# Reshaping a minibinder against dTDP-4-dehydrorhamnose 3,5-epimerase

Target, the Mycobacteriales enzyme or one domain of it: MGYAARFYPQEWDNGELYAAEPYSGIDWPLTDDEAAVAIGDWTDTGDLSFLRKHPGAPAAVKEWPGPFCIRIIAPDGLEVPYLV

Starting 64-residue binder: GFSLREQAEIARLSIKRYGKEDGLSADEVVAKIRALYPGMPESRLREVRRTVLIAYDLAAKRAQ

The target site combines acidic residues (D32, D33, D44, D76) with hydrophobic ones (Y3, I39, W42, V80, L83), and the binder faces it with helices 1 and 3. All structures and binding outcomes here are computed, not measured. Each mutant carries swaps in the binder and is compared with the parent sequence, the best design so far.

## Mutant 1

Problem: If I introduce L4->G/R50->D, does binding go down?

Solution: Yes, predicted binding drops. On helix 3, R50 forms a salt bridge with target D76 and hydrogen-bonds to the target's E79 backbone. Aspartate loses both links and may repel D76. Position 4 only grazes the target either way, though glycine could loosen helix 1.

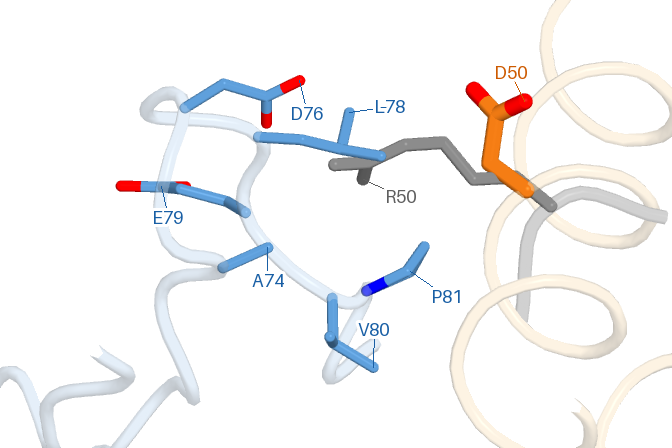
R50->D near target D76, L78 and E79, with the old side chain gray, the new one orange and target residues blue. Throughout, dashed lines are the polar contacts of just the one model drawn; the text follows the consensus of the predictions, so the two can differ.

## Mutant 2

Problem: How does A8->F/L58->F stack up against the parent sequence?

Solution: Far behind it in predicted binding. A8 rests against target L83, while L58 nestles among target Y3, D32, A35 and A36. The mutant cannot be placed reliably, so crowding by the rings is only a guess.

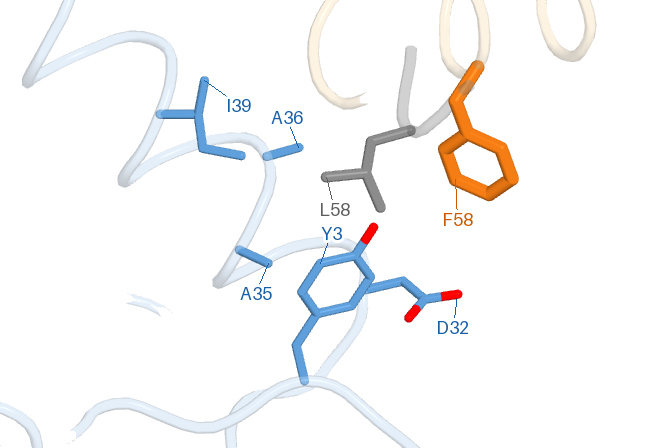
L58->F laid onto the parent's pose, among target Y3, D32, A35 and A36.

## Mutant 3

Problem: What happens to binding when the binder carries A8->E/A55->L?

Solution: Predicted binding improves, and both swaps are carried forward. Leucine packs against target I39, which alanine hardly reaches, plausibly filling a hydrophobic gap. E8 still touches target L83. Binder K16 gains a salt bridge to target D44, and binder K20 gains hydrogen bonds to target G40 and T43. Neither swap can be credited alone.

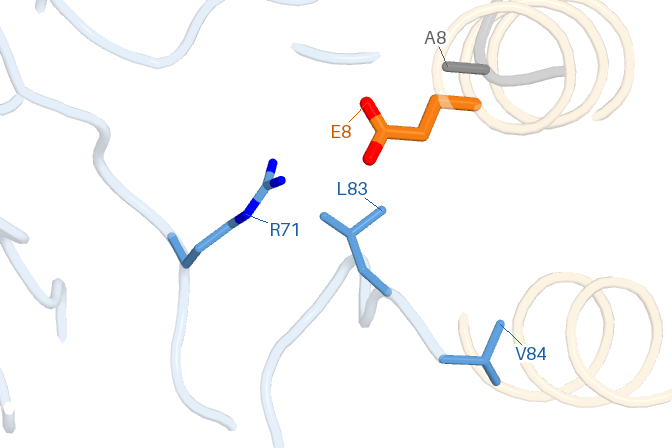
A8->E near target R71, L83 and V84.

## Mutant 4

Problem: If I introduce I54->M/K61->F, does binding go down?

Solution: Yes, it is predicted to fall sharply. Methionine keeps I54's contact with target V80 but loses target Y3. K61 pairs with target D32, whereas phenylalanine finds no lasting partner. Helix 3 seems to give up both fit and charge pairing.

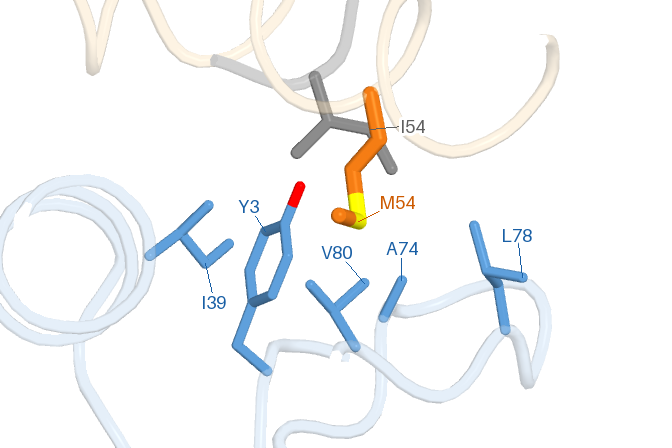
I54->M near target Y3, I39 and V80.

## Mutant 5

Problem: How does E47->D/L55->F compare with the parent sequence?

Solution: Its computed binding is far weaker. The shorter D47 loses contact with target P81 and a hydrogen bond to the target's Y82 backbone. F55 reaches target T43 as well as I39, but its bulk may displace helix 1, where I15 leaves target W42 and K16 loses its salt bridge.

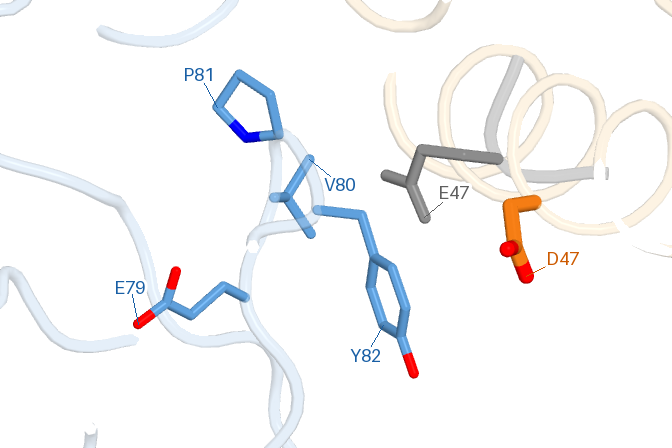
E47->D beside target P81 and Y82.

## Mutant 6

Problem: What happens to binding with K20->H/R50->Q?

Solution: It is expected to deteriorate greatly. Neither new side chain holds a steady contact, so K20's salt bridge to target D44 and R50's to target D76 vanish, along with their hydrogen bonds. Polarity alone appears insufficient for this pair.

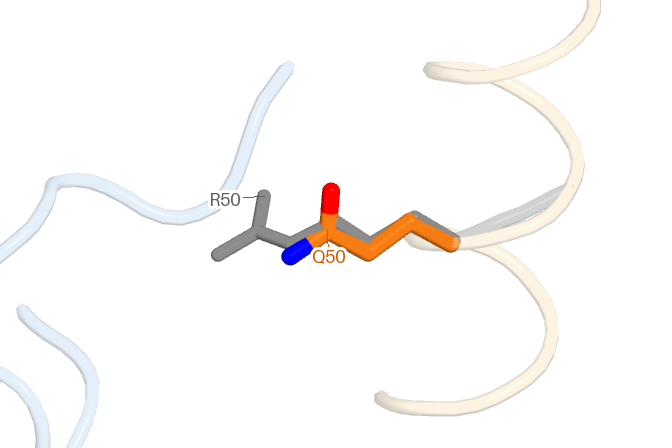
R50->Q with the old binder laid onto the new pose and no target residue near enough to draw.

## Mutant 7

Problem: If I introduce E8->R/K16->G, does binding go down?

Solution: Yes, modelled binding plunges, and no trustworthy complex emerges. Arginine reverses the charge beside target L83. Glycine removes the side chain that meets target T43 and D44, and may destabilize helix 1.

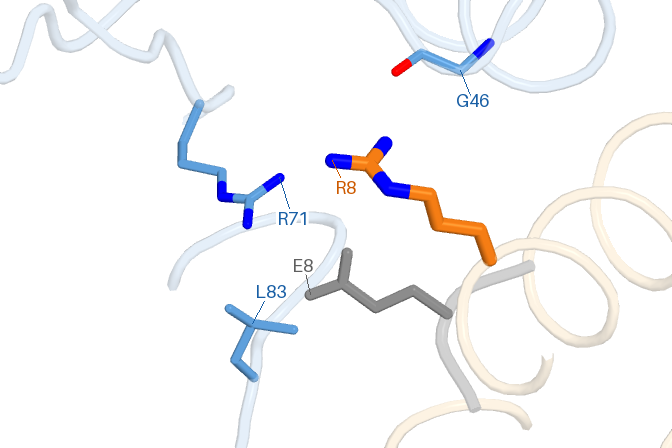
E8->R laid onto the parent's pose, near target G46, R71 and L83.

## Mutant 8

Problem: How does K16->Y/K20->S stack up against the parent sequence?

Solution: Far behind, by prediction. Y16 preserves packing against target T43 and D44, but the short S20 makes no stable contact. Both salt bridges to target D44 disappear. Removing both positive charges near that acid may be costly, though the swaps' effects cannot be separated here.

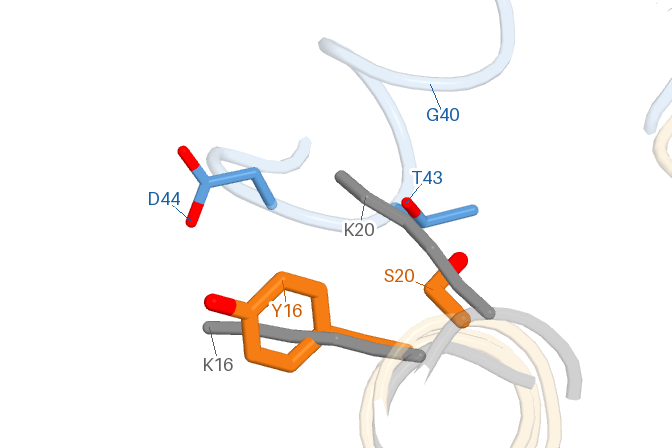
K16->Y/K20->S beside target G40, T43 and D44.

## Mutant 9

Problem: What happens to binding when the binder carries E8->Y/I54->L?

Solution: Predicted binding deteriorates. Y8 adds packing against target W12 and Y82 and a hydrogen bond to target Y18. However, L54 loses target Y3, as methionine does, suggesting that isoleucine's branching suits this spot. Extra contacts need not mean a better design.

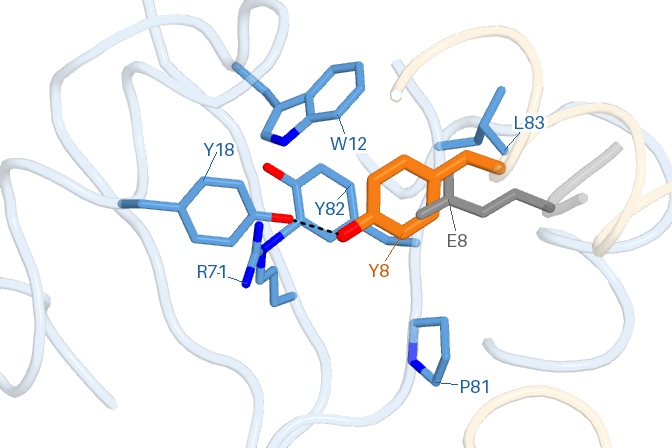
E8->Y among target W12, Y18, Y82 and L83.

## Mutant 10

Problem: If I introduce R50->N/R62->Y, does binding go down?

Solution: Yes, computed binding drops steeply. N50 still touches target L78 but loses arginine's salt bridge and backbone hydrogen bonds. Y62 lies against target D32 and D33 without R62's salt bridge to D33. Neutral packing seems a poor substitute for charge pairing here.

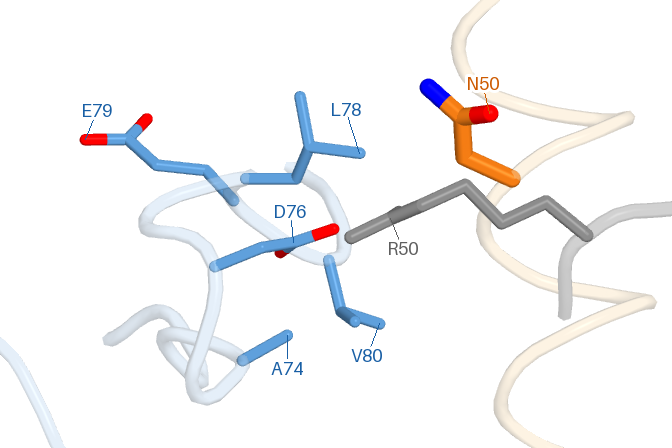
R50->N near target D76, L78 and E79.

## Mutant 11

Problem: How does R50->Y/K61->W compare with the parent sequence?

Solution: It trails badly in predicted binding. Y50 packs broadly and hydrogen-bonds to target D76, while W61 touches target D33. The rings apparently cannot make up for the lost salt bridges to target D76 and D32.

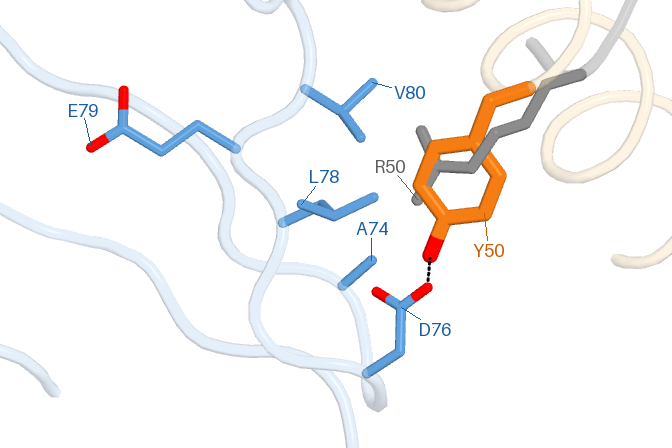
R50->Y among target A74, D76, L78 and V80.

## Mutant 12

Problem: What happens to binding with R12->K/K16->L?

Solution: It is predicted to weaken severely. R12 lies against target W42 and hydrogen-bonds to the target backbone at T43 and D44. Lysine keeps the charge but bonds to target V84 instead, hinting that arginine's broad, hydrogen-bonding tip matters. L16 also forfeits a salt bridge to target D44.

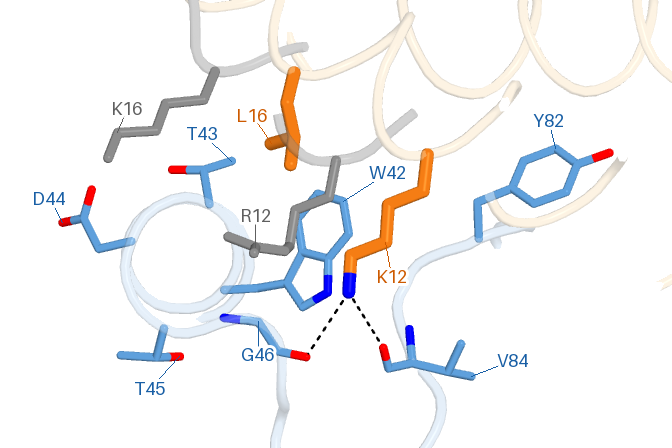
R12->K/K16->L near target W42, T43, D44 and V84.

## Mutant 13

Problem: If I introduce R12->H/L55->H, does binding go down?

Solution: Yes, the predicted drop is large. With no dependable structure, the reasons are tentative: histidine may be too short for R12's backbone bonds and too polar to replace L55 against target I39.

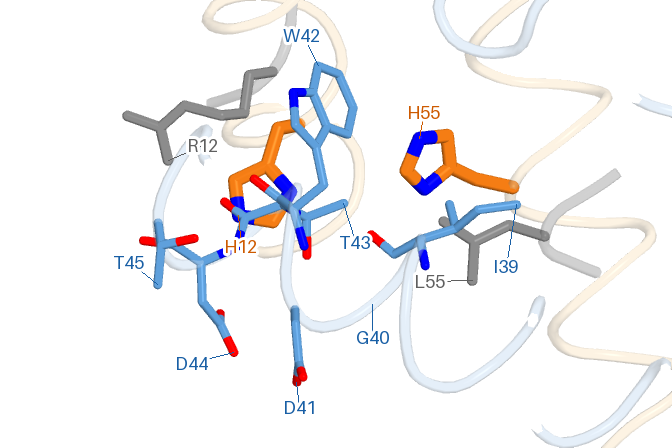
R12->H/L55->H laid onto the parent's pose, near target I39, W42, T43 and D44.

## Mutant 14

Problem: How does K20->L/I54->D stack up against the parent sequence?

Solution: Far behind it in modelled binding. L20 trades lysine's polar links for packing against target T43. D54 hydrogen-bonds to target Y3 but abandons isoleucine's packing against target Y3 and V80, probably paying to bury a charge in a hydrophobic patch.

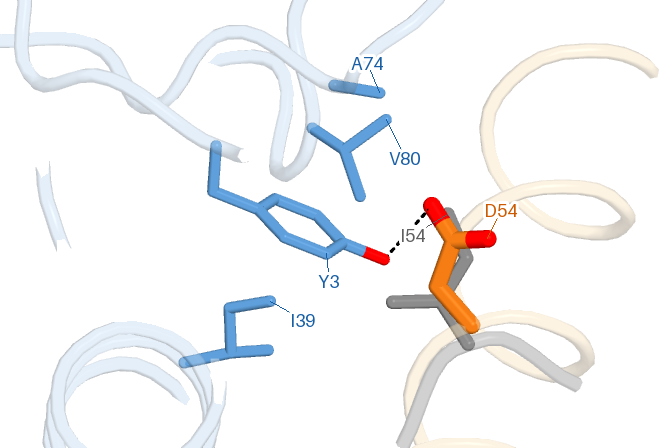
I54->D among target Y3, I39, A74 and V80.

## Mutant 15

Problem: What happens to binding when the binder carries E8->D/R12->Y?

Solution: Expected binding falls a long way, and the binder's placement is uncertain. Aspartate shortens the side chain facing target L83, and tyrosine probably cannot reproduce R12's bonds to the target backbone.

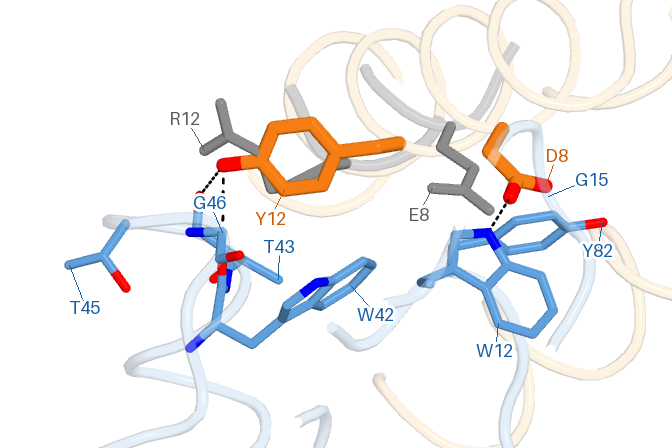
E8->D/R12->Y near target W12, W42, T43 and Y82.

## Mutant 16

Problem: If I introduce K20->Q/E47->K, does binding go down?

Solution: Yes, it is predicted to drop. Q20 keeps a hydrogen bond to target T43 but loses the salt bridge to target D44. K47 still touches target Y82, without glutamate's backbone bond or its contact with target P81. Either swap could be responsible.

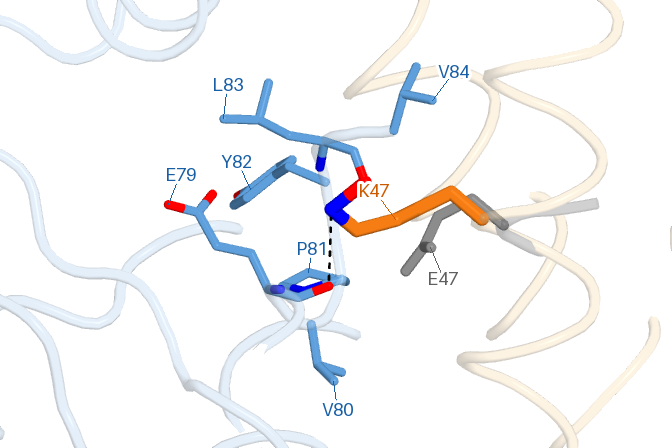
E47->K near target P81, Y82 and L83.

## Mutant 17

Problem: How does K16->Y/R44->L compare with the parent sequence?

Solution: It comes out ahead in predicted binding, and both swaps are carried forward. Y16 packs against target T43 and D44 without lysine's salt bridge. On binder helix 3, L44 gives up a hydrogen bond to target Y82 and merely brushes target L83. Binder I15 gains contact with target T43, while binder K20 loses its polar links. These contacts do not readily explain the gain. Mutant 8 also carries Y16, so the accompanying swap matters.

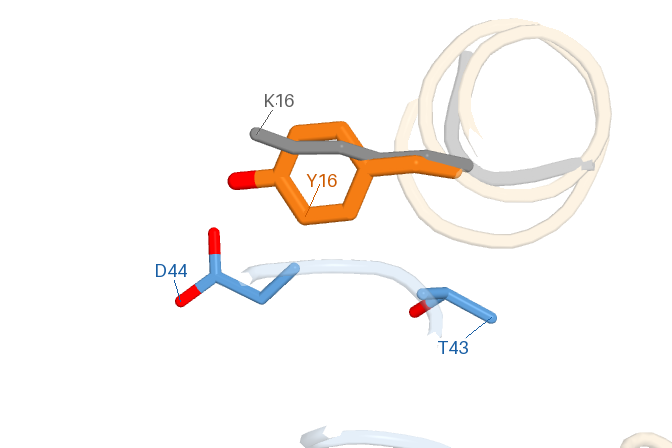
K16->Y beside target T43 and D44.

## Mutant 18

Problem: What happens to binding with E47->L/L58->A?

Solution: Computed binding deteriorates greatly, with no reliable bound arrangement. Leucine's side chain cannot make E47's hydrogen bond to target Y82, and alanine likely leaves a hollow among target Y3, A35 and A36.

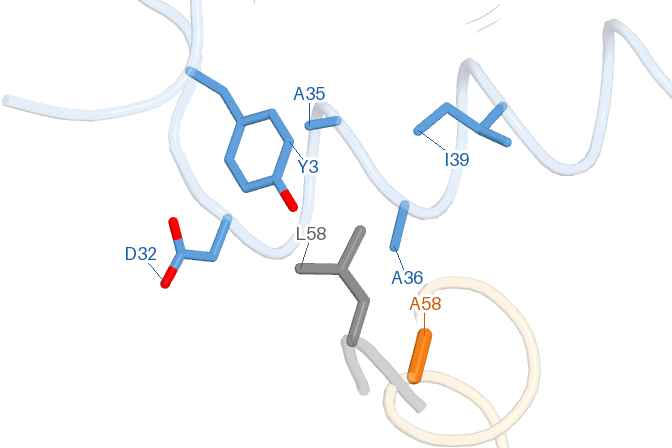
L58->A among target Y3, D32, A35 and A36.

## What this target wants

The best design is mutant 17, which carries A8->E/K16->Y/R44->L/A55->L and is predicted to bind far better than the start.

Its sequence: GFSLREQEEIARLSIYRYGKEDGLSADEVVAKIRALYPGMPESLLREVRRTVLILYDLAAKRAQ

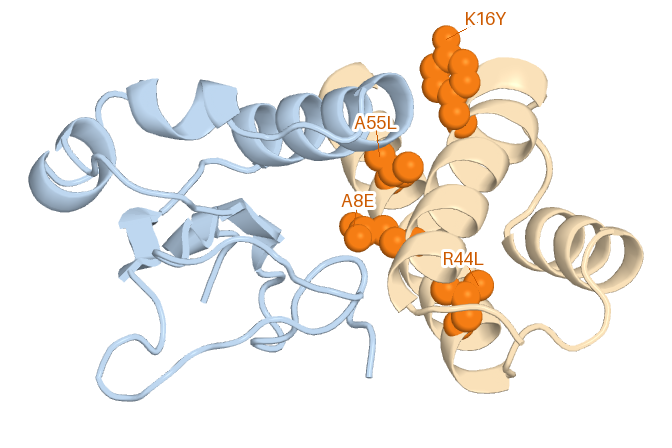
The final complex, with the target pale blue, the binder pale orange and side chains that differ from the start as orange spheres.

Because the swaps come in pairs, preferences at single positions are inferences. On binder helix 3, the predictions favor a hydrophobic center: I54 against target Y3 and V80, L55 against target I39, and L58 against target A35 and A36. Positive charges flank it, with binder R50, K61 and R62 pairing with target D76, D32 and D33, respectively. Binder E47 reaches the target's Y82 backbone.

On helix 1, they favor R12 for bonding to the target backbone at T43 and D44. They also accommodate E8, which in the final model meets target W42, R71 and L83. Tyrosine at binder position 16 fares well alongside binder L44 with K20 retained.

The predictions argue against replacing binder R12, K20, E47 or R50, trading helix 3's salt bridges for aromatic rings, or changing the size, branching or polarity of binder I54, L55 and L58.